Interviewer: The target is methyltransferase type 11 from Alphaproteobacteria: MRTLGYSDAYLGFLASGPRARAVDHVCDVGCGTGAFAEAWMGIYGAAANVTLMDPSELMLDRAAAALMRRGGDVATVQAGIEGFRPTGPFDHLLMAHVIEHVPDPTAALRQLRGWVTPGARLWLVVSKPHWCNAIIWLQWRHRAFQEVEVTAVLQDTGWRLEDTYAFPSGPPSRTSRGYLATAI

The starting nanobody, numbered sequentially, is: QVQLVESGGGSVQAGGSLRLSCAASGYPVTSFSMGWFRQAPGKEREGVAALLSKFGLTYYADSVKGRFTVSLDNAKNTVYLQMNSLKPEDTALYYCAANRNARRLTEPPEQYDYWGQGTQVTVSA

In silico complex, binder last:
Amino acid sequence: MRTLGYSDAYLGFLASGPRARAVDHVCDVGCGTGAFAEAWMGIYGAAANVTLMDPSELMLDRAAAALMRRGGDVATVQAGIEGFRPTGPFDHLLMAHVIEHVPDPTAALRQLRGWVTPGARLWLVVSKPHWCNAIIWLQWRHRAFQEVEVTAVLQDTGWRLEDTYAFPSGPPSRTSRGYLATAI
Amino acid sequence: QVQLVESGGGSVQAGGSLRLSCAASGYPVTSFSMGWFRQAPGKEREGVAALLSKFGLTYYADSVKGRFTVSLDNAKNTVYLQMNSLKPEDTALYYCAANRNARRLTEPPEQYDYWGQGTQVTVSA
């Protein structure tokens, strides 16, 4: 099932950056129900070469079903980032709302760098802390600080930040930010 | 009917290399999710490597990463496990396994439909 607002938001993010090739291999890391991969397939078609990765079998089953309803034939990997060691590189990595839940974000992004060769793209979506009105001023300063933190971790792990993306409307516009990075 | 036959096992000194083969008949290996497993005496069977050739994906357990490599010879319908820099801890009975669900790279052992008989690898210090 497509979550209202998220598939459309991911389409906007993907459309804002460089266009991929039809033959490019993409992995949705921590795919959840598959919304990010679904947006990818919405742009590049059912023949897109998509791998879904999540430690939850339930999430993988739901995500695979969603993409198969669009006519996709997709690979699945039941693993966490730490346990997966592909030898064939991906051209694109999609990762939304995963970095917030890993014990060591630096280690995770370094691991992802090992899954690709230089020039590959990382399409990263990171949640911001959800806090009430007393935090609006701190949220703005905290948001800028968190962007600097995300940028620093990317640089430290072999990724060059190319652009950031502000979601224009819908649920992710207040709680998330997109980061487009390239493997060095 | 699908049959998997392993070969290439043997004895080798630590630091040596072996190449295991898994010859399949009855179905193309490119239509399976293929796995390599091993079982040391007194231990449970553990996954070592996996291949999902339709999607160009491989997996390796942390204990063998960088030392073991999976490959495919489509013409011979055979999957290989190249084992380099072998250690005594690698001593085990090695199995290849296949799952008709060609979309999942890794599975628990009970999800694999077909198993070979196993080939012994012994690494001496």
């Amino acid at each position: 099932m497509r979550t209202l607002g998220y598939s459309d938001a991911y389409l906007g993010f993907l459309a804002s950056g460089p266009r991929a090739r039809a033959v490019d291999h993409v992995c949705d890391v921590g795919c959840g129900t598959g919304a990010f991969a679904e947006a990818w397939m919405g742009i590049y078609g059912a023949a897109a070469n998509v791998t879904l990765m999540d430690p939850s079998e339930l999430m993988l089953d739901r995500a695979a079903a969603a993409l198969m309803r669009r006519g996709g034939d997709v690979a699945t990997v039941q693993a966490g980032i730490e346990g997966f060691r592909p030898t064939g590189p991906f051209d694109h990595l999609l990762m939304a709302h995963v970095i917030e839940h890993v014990p060591d974000p630096t280690a995770a992004l370094r691991q992802l760098r090992g899954w690709v060769t230089p020039g590959a793209r990382l399409w990263l979506v990171v949640s911001k802390p959800h806090w009430c009105n007393a935090i609006i001023w701190l949220q703005w300063r905290h948001r800028a600080f968190q962007e600097v933190e995300v940028t620093a971790v990317l640089q430290d792990t072999g990724w060059r930040l190319e652009d950031t993306y502000a979601f224009p409307s819908g649920p992710p516009s207040r709680t998330s930010r997109g980061y487009l990075a390239t493997a060095i | 009917q699908v049959q998997l036959v392993e070969s290439g096992g043997g004895s080798v000194q630590a630091g040596g290399s072996l190449r295991l083969s898994c010859a399949a008949s009855g179905y193309p290996v490119t239509s399976f999710s293929m796995g390599w497993f091993r079982q040391a005496p007194g231990k449970e069977r553990e996954g070592v490597a996996a291949l999902l050739s339709k999607f160009g994906l491989t997996y390796y357990a942390d204990s063998v990463k960088g030392r073991f490599t999976v490959s495919l010879d489509n013409a011979k319908n055979t999957v290989y496990l190249q084992m380099n820099s072998l250690k005594p801890e690698d001593t085990a009975l090695y199995y290849c396994a296949a799952n008709r669900n060609a979309r999942r790279l890794t599975e628990p052992p009970e999800q694999y439909d077909y198993w070979g008989q196993g080939t012994q690898v012994t690494v001496s210090a």

Designer: Every structure and binding change here comes from computational prediction, not measurement.

Interviewer: If leucine 52 to lysine and threonine 58 to aspartate went into the binder, would the complex be more or less stable?

Designer: Much less stable, by prediction, with no reliable pose. In CDR2, Leu52 grazes the target's Ala75 and Thr58 hydrogen-bonds to its Thr87. New charges may suit these neutral partners poorly, but either change could be responsible.

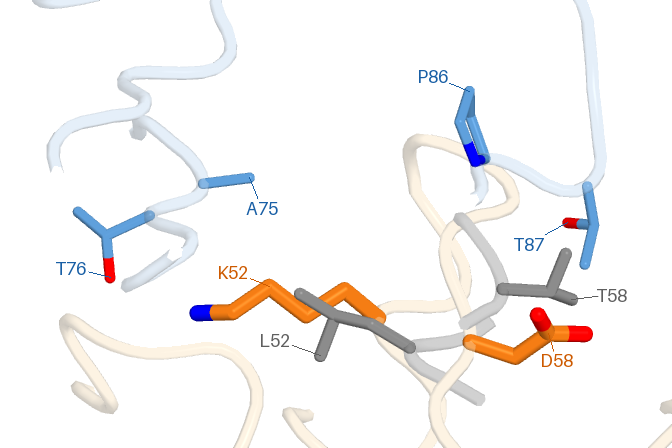
Leucine 52 to lysine and threonine 58 to aspartate near target Ala75 and Thr87, with old side chains gray, new ones orange and target residues blue. Only one of the repeated predictions is pictured each time, with dashes for its possible hydrogen bonds; the text counts only contacts that most of the models share.

Interviewer: Does arginine 103 to isoleucine hurt binding?

Designer: Yes, badly, in the prediction. This CDR3 arginine rests against the target's Val74 and pairs backbones with its Thr76. The variant has no dependable placement, so I infer that a branched, greasy side chain fits poorly here.

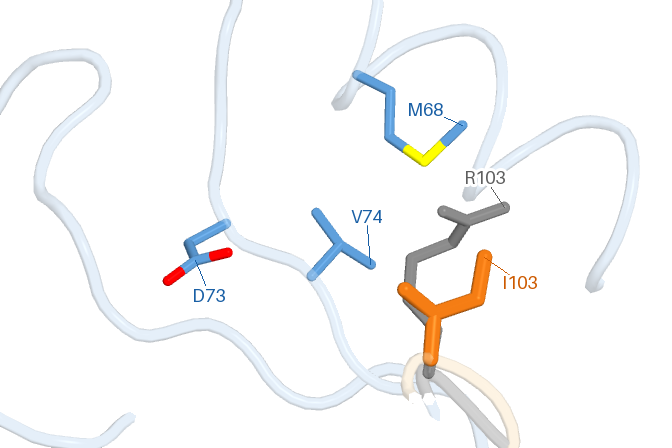
Arginine 103 to isoleucine beside target Asp73 and Val74.

Interviewer: Does binding survive lysine 54 to glutamate plus arginine 103 to histidine intact?

Designer: No, predicted binding weakens sharply, and the pose becomes uncertain. Lys54 in CDR2 forms a salt bridge with the target's Asp73, which glutamate would probably repel. Histidine may contribute too.

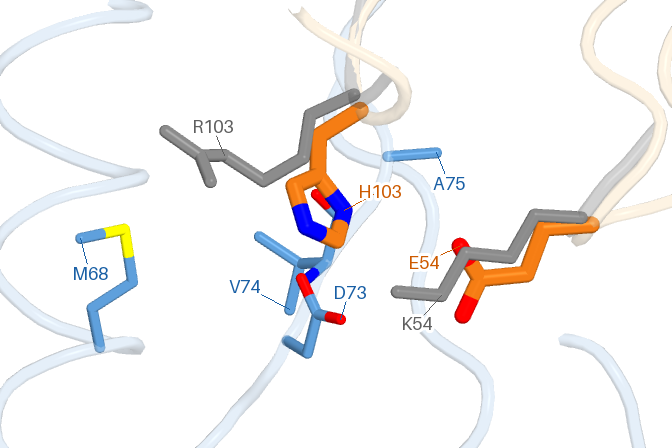
Lysine 54 to glutamate and arginine 103 to histidine, overlaid on the earlier pose near target Asp73 and Val74.

Interviewer: If we introduced phenylalanine 55 to histidine, should we expect improvement?

Designer: No, expect a decline. Phe55 in CDR2 lies across the target's Asp73, Val74 and Ala75. A smaller, more polar ring presumably covers that patch less well, though there is no trustworthy pose to inspect.

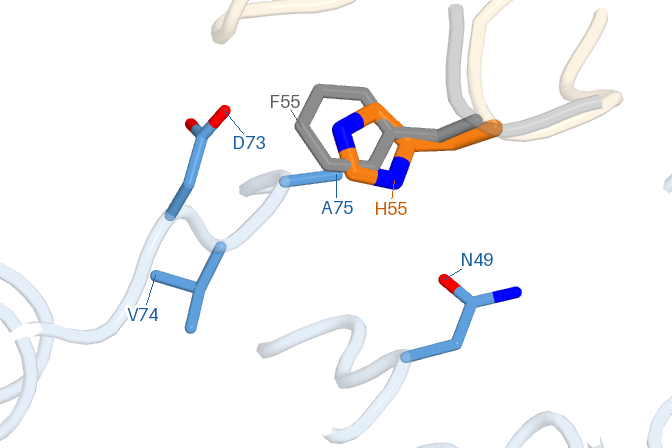
Phenylalanine 55 to histidine by target Asp73, Val74 and Ala75.

Interviewer: Weaker or stronger: the binder with leucine 52 to isoleucine and arginine 103 to tryptophan?

Designer: Far weaker, as modelled, and without a clear placement. Isoleucine only reshapes a marginal contact, so I suspect the bulky tryptophan beside the target's Val74, but this variant cannot separate them.

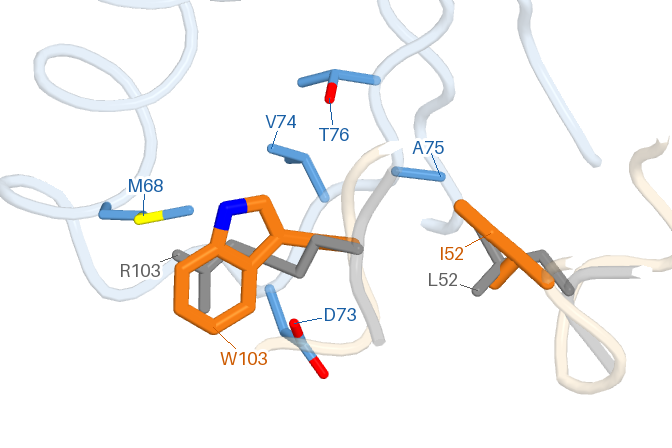
Leucine 52 to isoleucine and arginine 103 to tryptophan near target Val74, Ala75 and Thr76.

Interviewer: With threonine 58 to tryptophan and arginine 103 to asparagine, would the complex be more or less stable?

Designer: More stable, by prediction, so this becomes the reference, the design to beat. Asn103 keeps the backbone pairing with the target's Thr76 and adds hydrogen bonds, including to Asp73 and the Val74 backbone. A short amide seems well suited to those polar groups. Trp58 replaces threonine's bonds to target Thr87 with a backbone pairing, and the binder's Tyr59 and Asp62 now lean on target Arg85. The two changes share the credit.

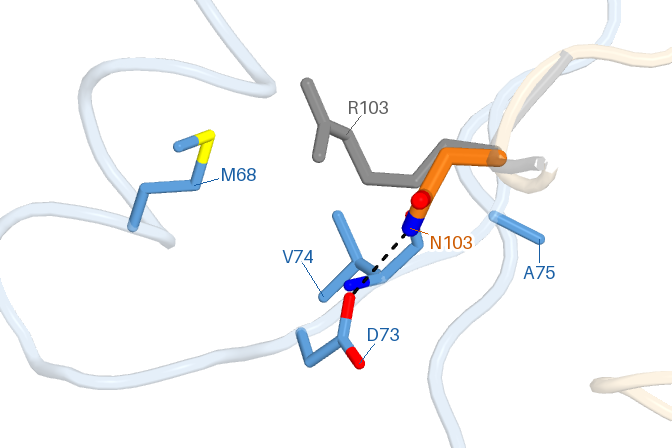
Arginine 103 to asparagine beside target Asp73 and Val74.

Interviewer: Do alanine 102 to proline and proline 108 to lysine hurt binding?

Designer: No, they are predicted to help, and both enter the reference. Neither CDR3 position had a steady contact, and now Lys108 merely brushes the target's Gln78. Elsewhere, the binder's Thr106 gains a hydrogen bond to Gln78, while its Arg104 loses a salt bridge to target Glu57 and its Trp58 trades backbone pairing for packing. These contacts don't clearly explain the gain; the loop's shape may matter.

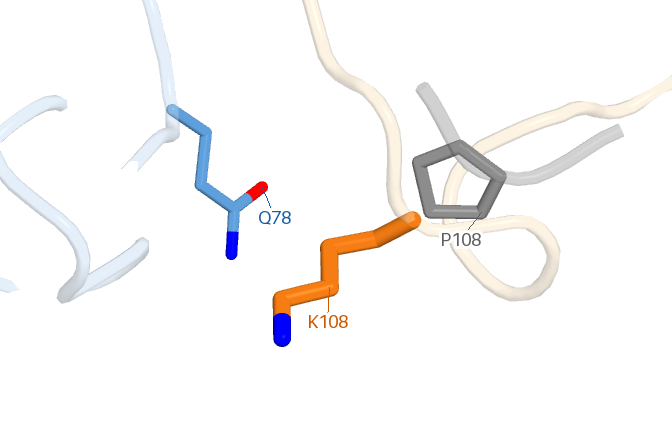
Proline 108 to lysine near target Gln78.

Interviewer: Does binding survive lysine 54 to leucine with arginine 104 to glutamate?

Designer: No, computed binding falls steeply, with no credible pose. Lys54 and CDR3's Arg104 form salt bridges with the target's Asp73 and Asp61, respectively. Both changes remove a positive charge, and glutamate would probably be unwelcome near target Glu57 and Asp61.

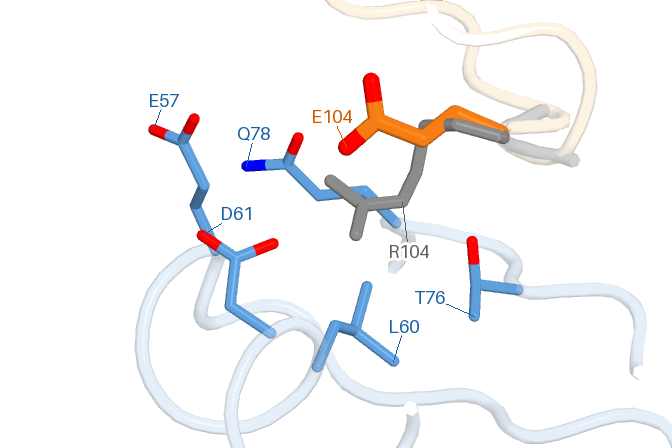
Arginine 104 to glutamate, overlaid on the earlier pose near target Glu57, Asp61 and Thr76.

Interviewer: Should we expect improvement from leucine 57 to phenylalanine and leucine 105 to valine?

Designer: No, expect no meaningful change, so the reference stands. In CDR2, position 57 switches from the target's Phe90 to its Ala75. In CDR3, the shorter Val105 loses target Val77 but retains Phe84 and the backbone bonds to Thr76 and Gln78. The binder's Ala50 and Trp58 gain contacts, perhaps balancing the loss.

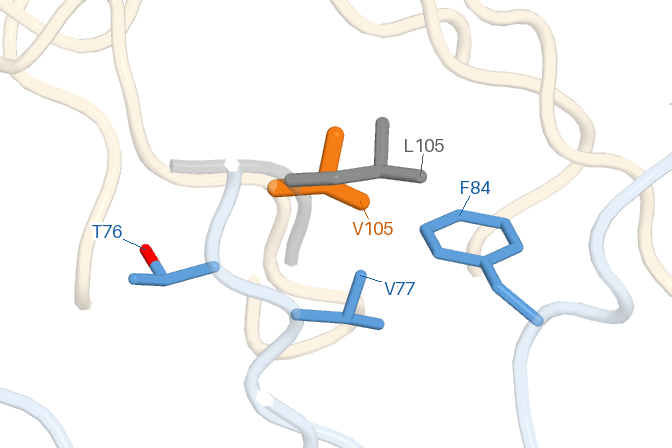
Leucine 105 to valine by target Thr76, Val77 and Phe84.

Interviewer: Weaker or stronger: asparagine 103 to isoleucine together with arginine 104 to lysine?

Designer: Much weaker, in the prediction, and the placement is unreliable. Isoleucine cannot make asparagine's side-chain hydrogen bonds, and it already fared badly alone. Lysine keeps the charge facing the target's Asp61, but its own effect is hidden.

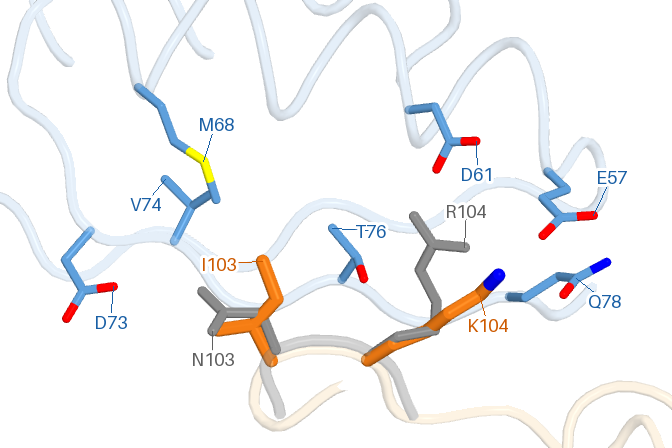
Asparagine 103 to isoleucine and arginine 104 to lysine near target Asp61, Asp73 and Thr76.

Interviewer: Would phenylalanine 55 to tyrosine and leucine 105 to tyrosine make the complex more or less stable?

Designer: Far less stable, as computed, with no convincing pose. Position 55 gains a hydroxyl over the target's Asp73 to Ala75 stretch, and 105 gains a large polar ring where leucine nestles against target Val77 and Phe84. Either might crowd its site.

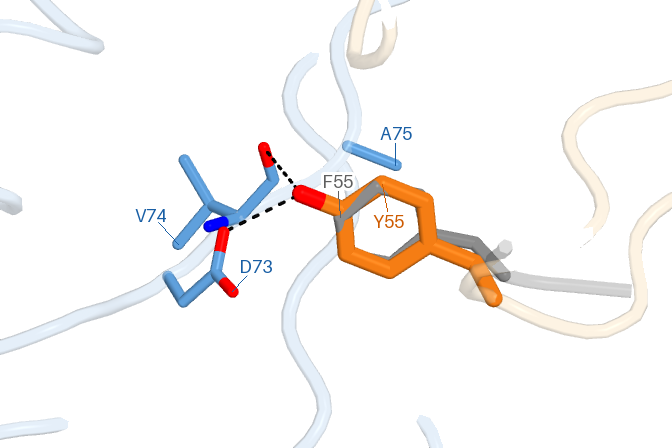
Phenylalanine 55 to tyrosine by target Asp73, Val74 and Ala75.

Interviewer: Does tyrosine 59 to phenylalanine hurt binding?

Designer: No, it helps in the prediction and joins the reference. Tyr59 in CDR2 touches the target's Gly83, whereas Phe59 settles against Val77, Phe84, Arg85 and Pro86. Burying a hydroxyl without a partner is costly, so removing it plausibly lets the ring enter this largely hydrophobic patch.

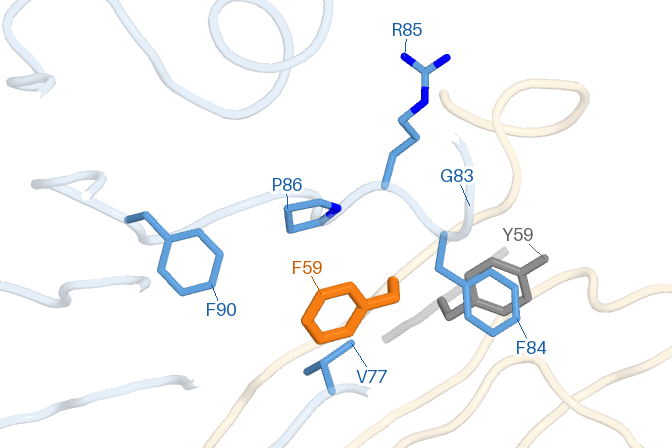
Tyrosine 59 to phenylalanine among target Val77, Gly83, Phe84, Arg85 and Pro86.

Interviewer: Does binding survive asparagine 103 to aspartate intact?

Designer: No, it is predicted to weaken. The backbone bonds to the target's Thr76 remain, but the hydrogen bonds to Asp73 and Val74 go, and a negative charge now sits beside Asp73. Since the shape is nearly identical, this points to the value of a neutral hydrogen-bond donor.

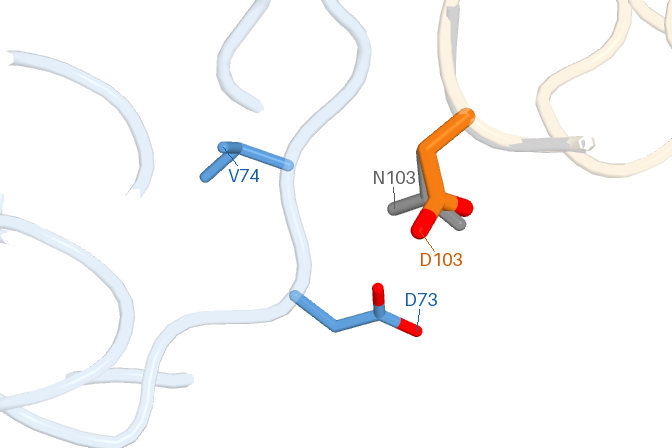
Asparagine 103 to aspartate beside target Asp73 and Val74.

Interviewer: If we introduced glycine 56 to threonine and arginine 104 to tyrosine, should we expect improvement?

Designer: Yes, improvement is expected, and both go into the reference. Tyr104 gives up arginine's salt bridge to the target's Asp61 and lies against Thr76 and Gln78, so a positive charge is evidently optional there. In CDR2, Thr56 skims target Pro89 where glycine had no steady contact, and the binder's Leu57 reaches target His25. Neither change is tested alone.

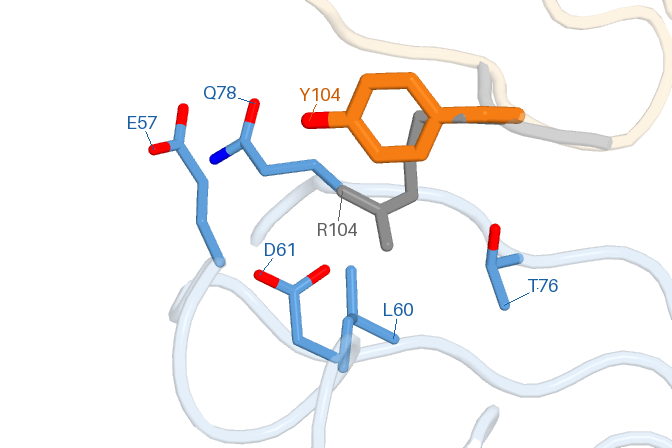
Arginine 104 to tyrosine near target Asp61, Thr76 and Gln78.

Interviewer: Weaker or stronger: lysine 54 to serine with lysine 108 to arginine?

Designer: Considerably weaker, by prediction, with no settled pose. Lys108 by now forms a salt bridge with the target's Glu57 and rests on Gln78. Arginine could preserve that charge pairing, but serine cannot replace Lys54's bridge to target Asp73, making it the likelier cause.

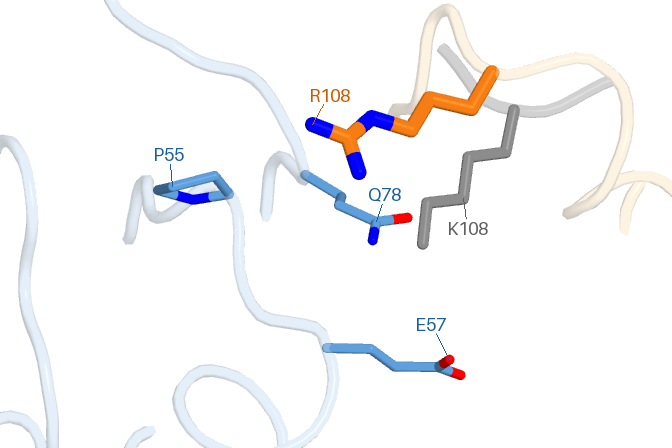
Lysine 108 to arginine near target Glu57 and Gln78.

Interviewer: With threonine 56 to leucine and threonine 106 to isoleucine, is the complex more or less stable?

Designer: Much less stable, as modelled, and the pose is doubtful. Thr56 hardly meets the target, while Thr106 in CDR3 hydrogen-bonds to target Gln78. Isoleucine has no hydroxyl to offer, which may matter, though leucine could also disturb CDR2.

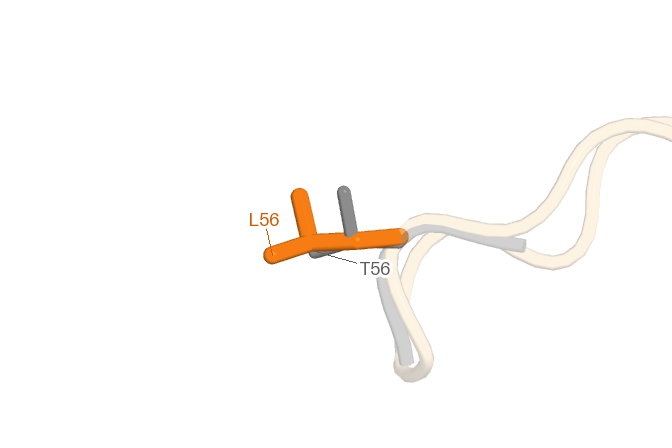
Threonine 56 to leucine, overlaid on the earlier pose, with no target residue close enough to draw.

Interviewer: Do leucine 52 to phenylalanine and tyrosine 104 to leucine hurt binding?

Designer: Yes, predicted binding suffers greatly, so the reference stays. Leu104 keeps the target's Thr76 but loses Gln78, and Phe52 still makes only glancing contact. The binder's Leu57 also loses target His25 and Thr51, and its Phe59 loses Val77. The larger ring at 52 may displace those neighbours, although its effect isn't isolated.

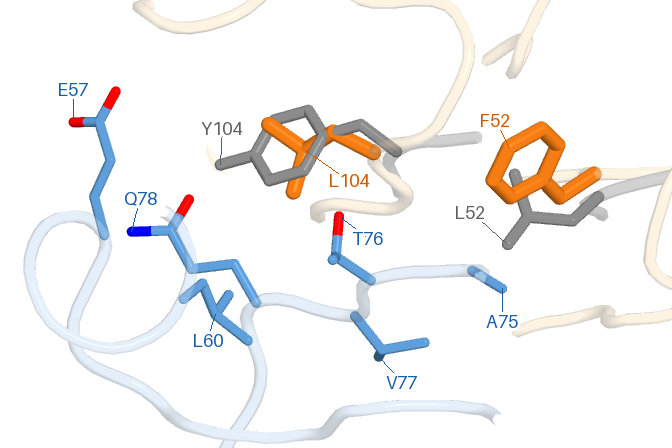
Leucine 52 to phenylalanine and tyrosine 104 to leucine near target Ala75, Thr76, Val77 and Gln78.

Interviewer: Which design is best overall?

Designer: The one carrying Thr56, Trp58, Phe59, Pro102, Asn103, Tyr104 and Lys108. It has a confidently modelled interface and is predicted to bind far better than the start: QVQLVESGGGSVQAGGSLRLSCAASGYPVTSFSMGWFRQAPGKEREGVAALLSKFTLWFYADSVKGRFTVSLDNAKNTVYLQMNSLKPEDTALYYCAANRNPNYLTEKPEQYDYWGQGTQVTVSA

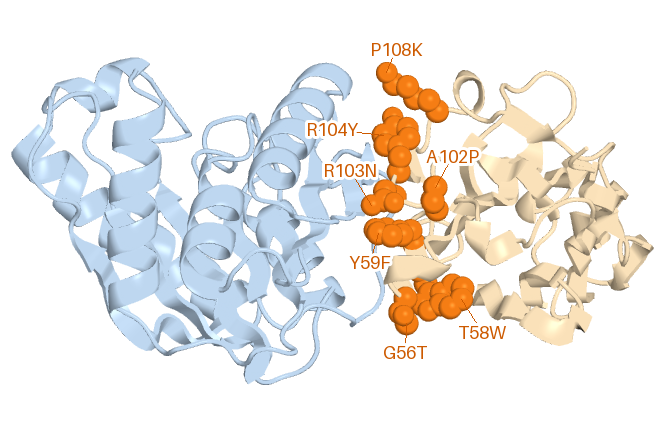
The final complex, with the target pale blue, the binder pale orange and side chains that differ from the start as orange spheres.

Interviewer: What does this target want from a binder?

Designer: The predictions favor a CDR3 that pairs its backbone with the target's Thr76 and Gln78, through binder positions 103, 105 and 107. Along that loop, they favor a small neutral amide at 103, a modest hydrophobic side chain at 105 and, less certainly, tyrosine at 104, a hydroxyl at 106 and lysine at 108 facing target Glu57.

In CDR2, they favor lysine at 54 opposite target Asp73, phenylalanine at 55 and 59, and a hydrophobic residue at 57. Binder Trp58 and Tyr60 pair backbones with target Thr87 and Arg85, and framework Asp62 adds a salt bridge to that arginine.

Single changes argue against isoleucine or aspartate at 103, histidine at 55 and a ring hydroxyl at 59. On evidence from paired changes only, the predictions also discourage replacing Leu52 or Lys54, placing an acid at 104 or putting a bulky ring at 103 or 105.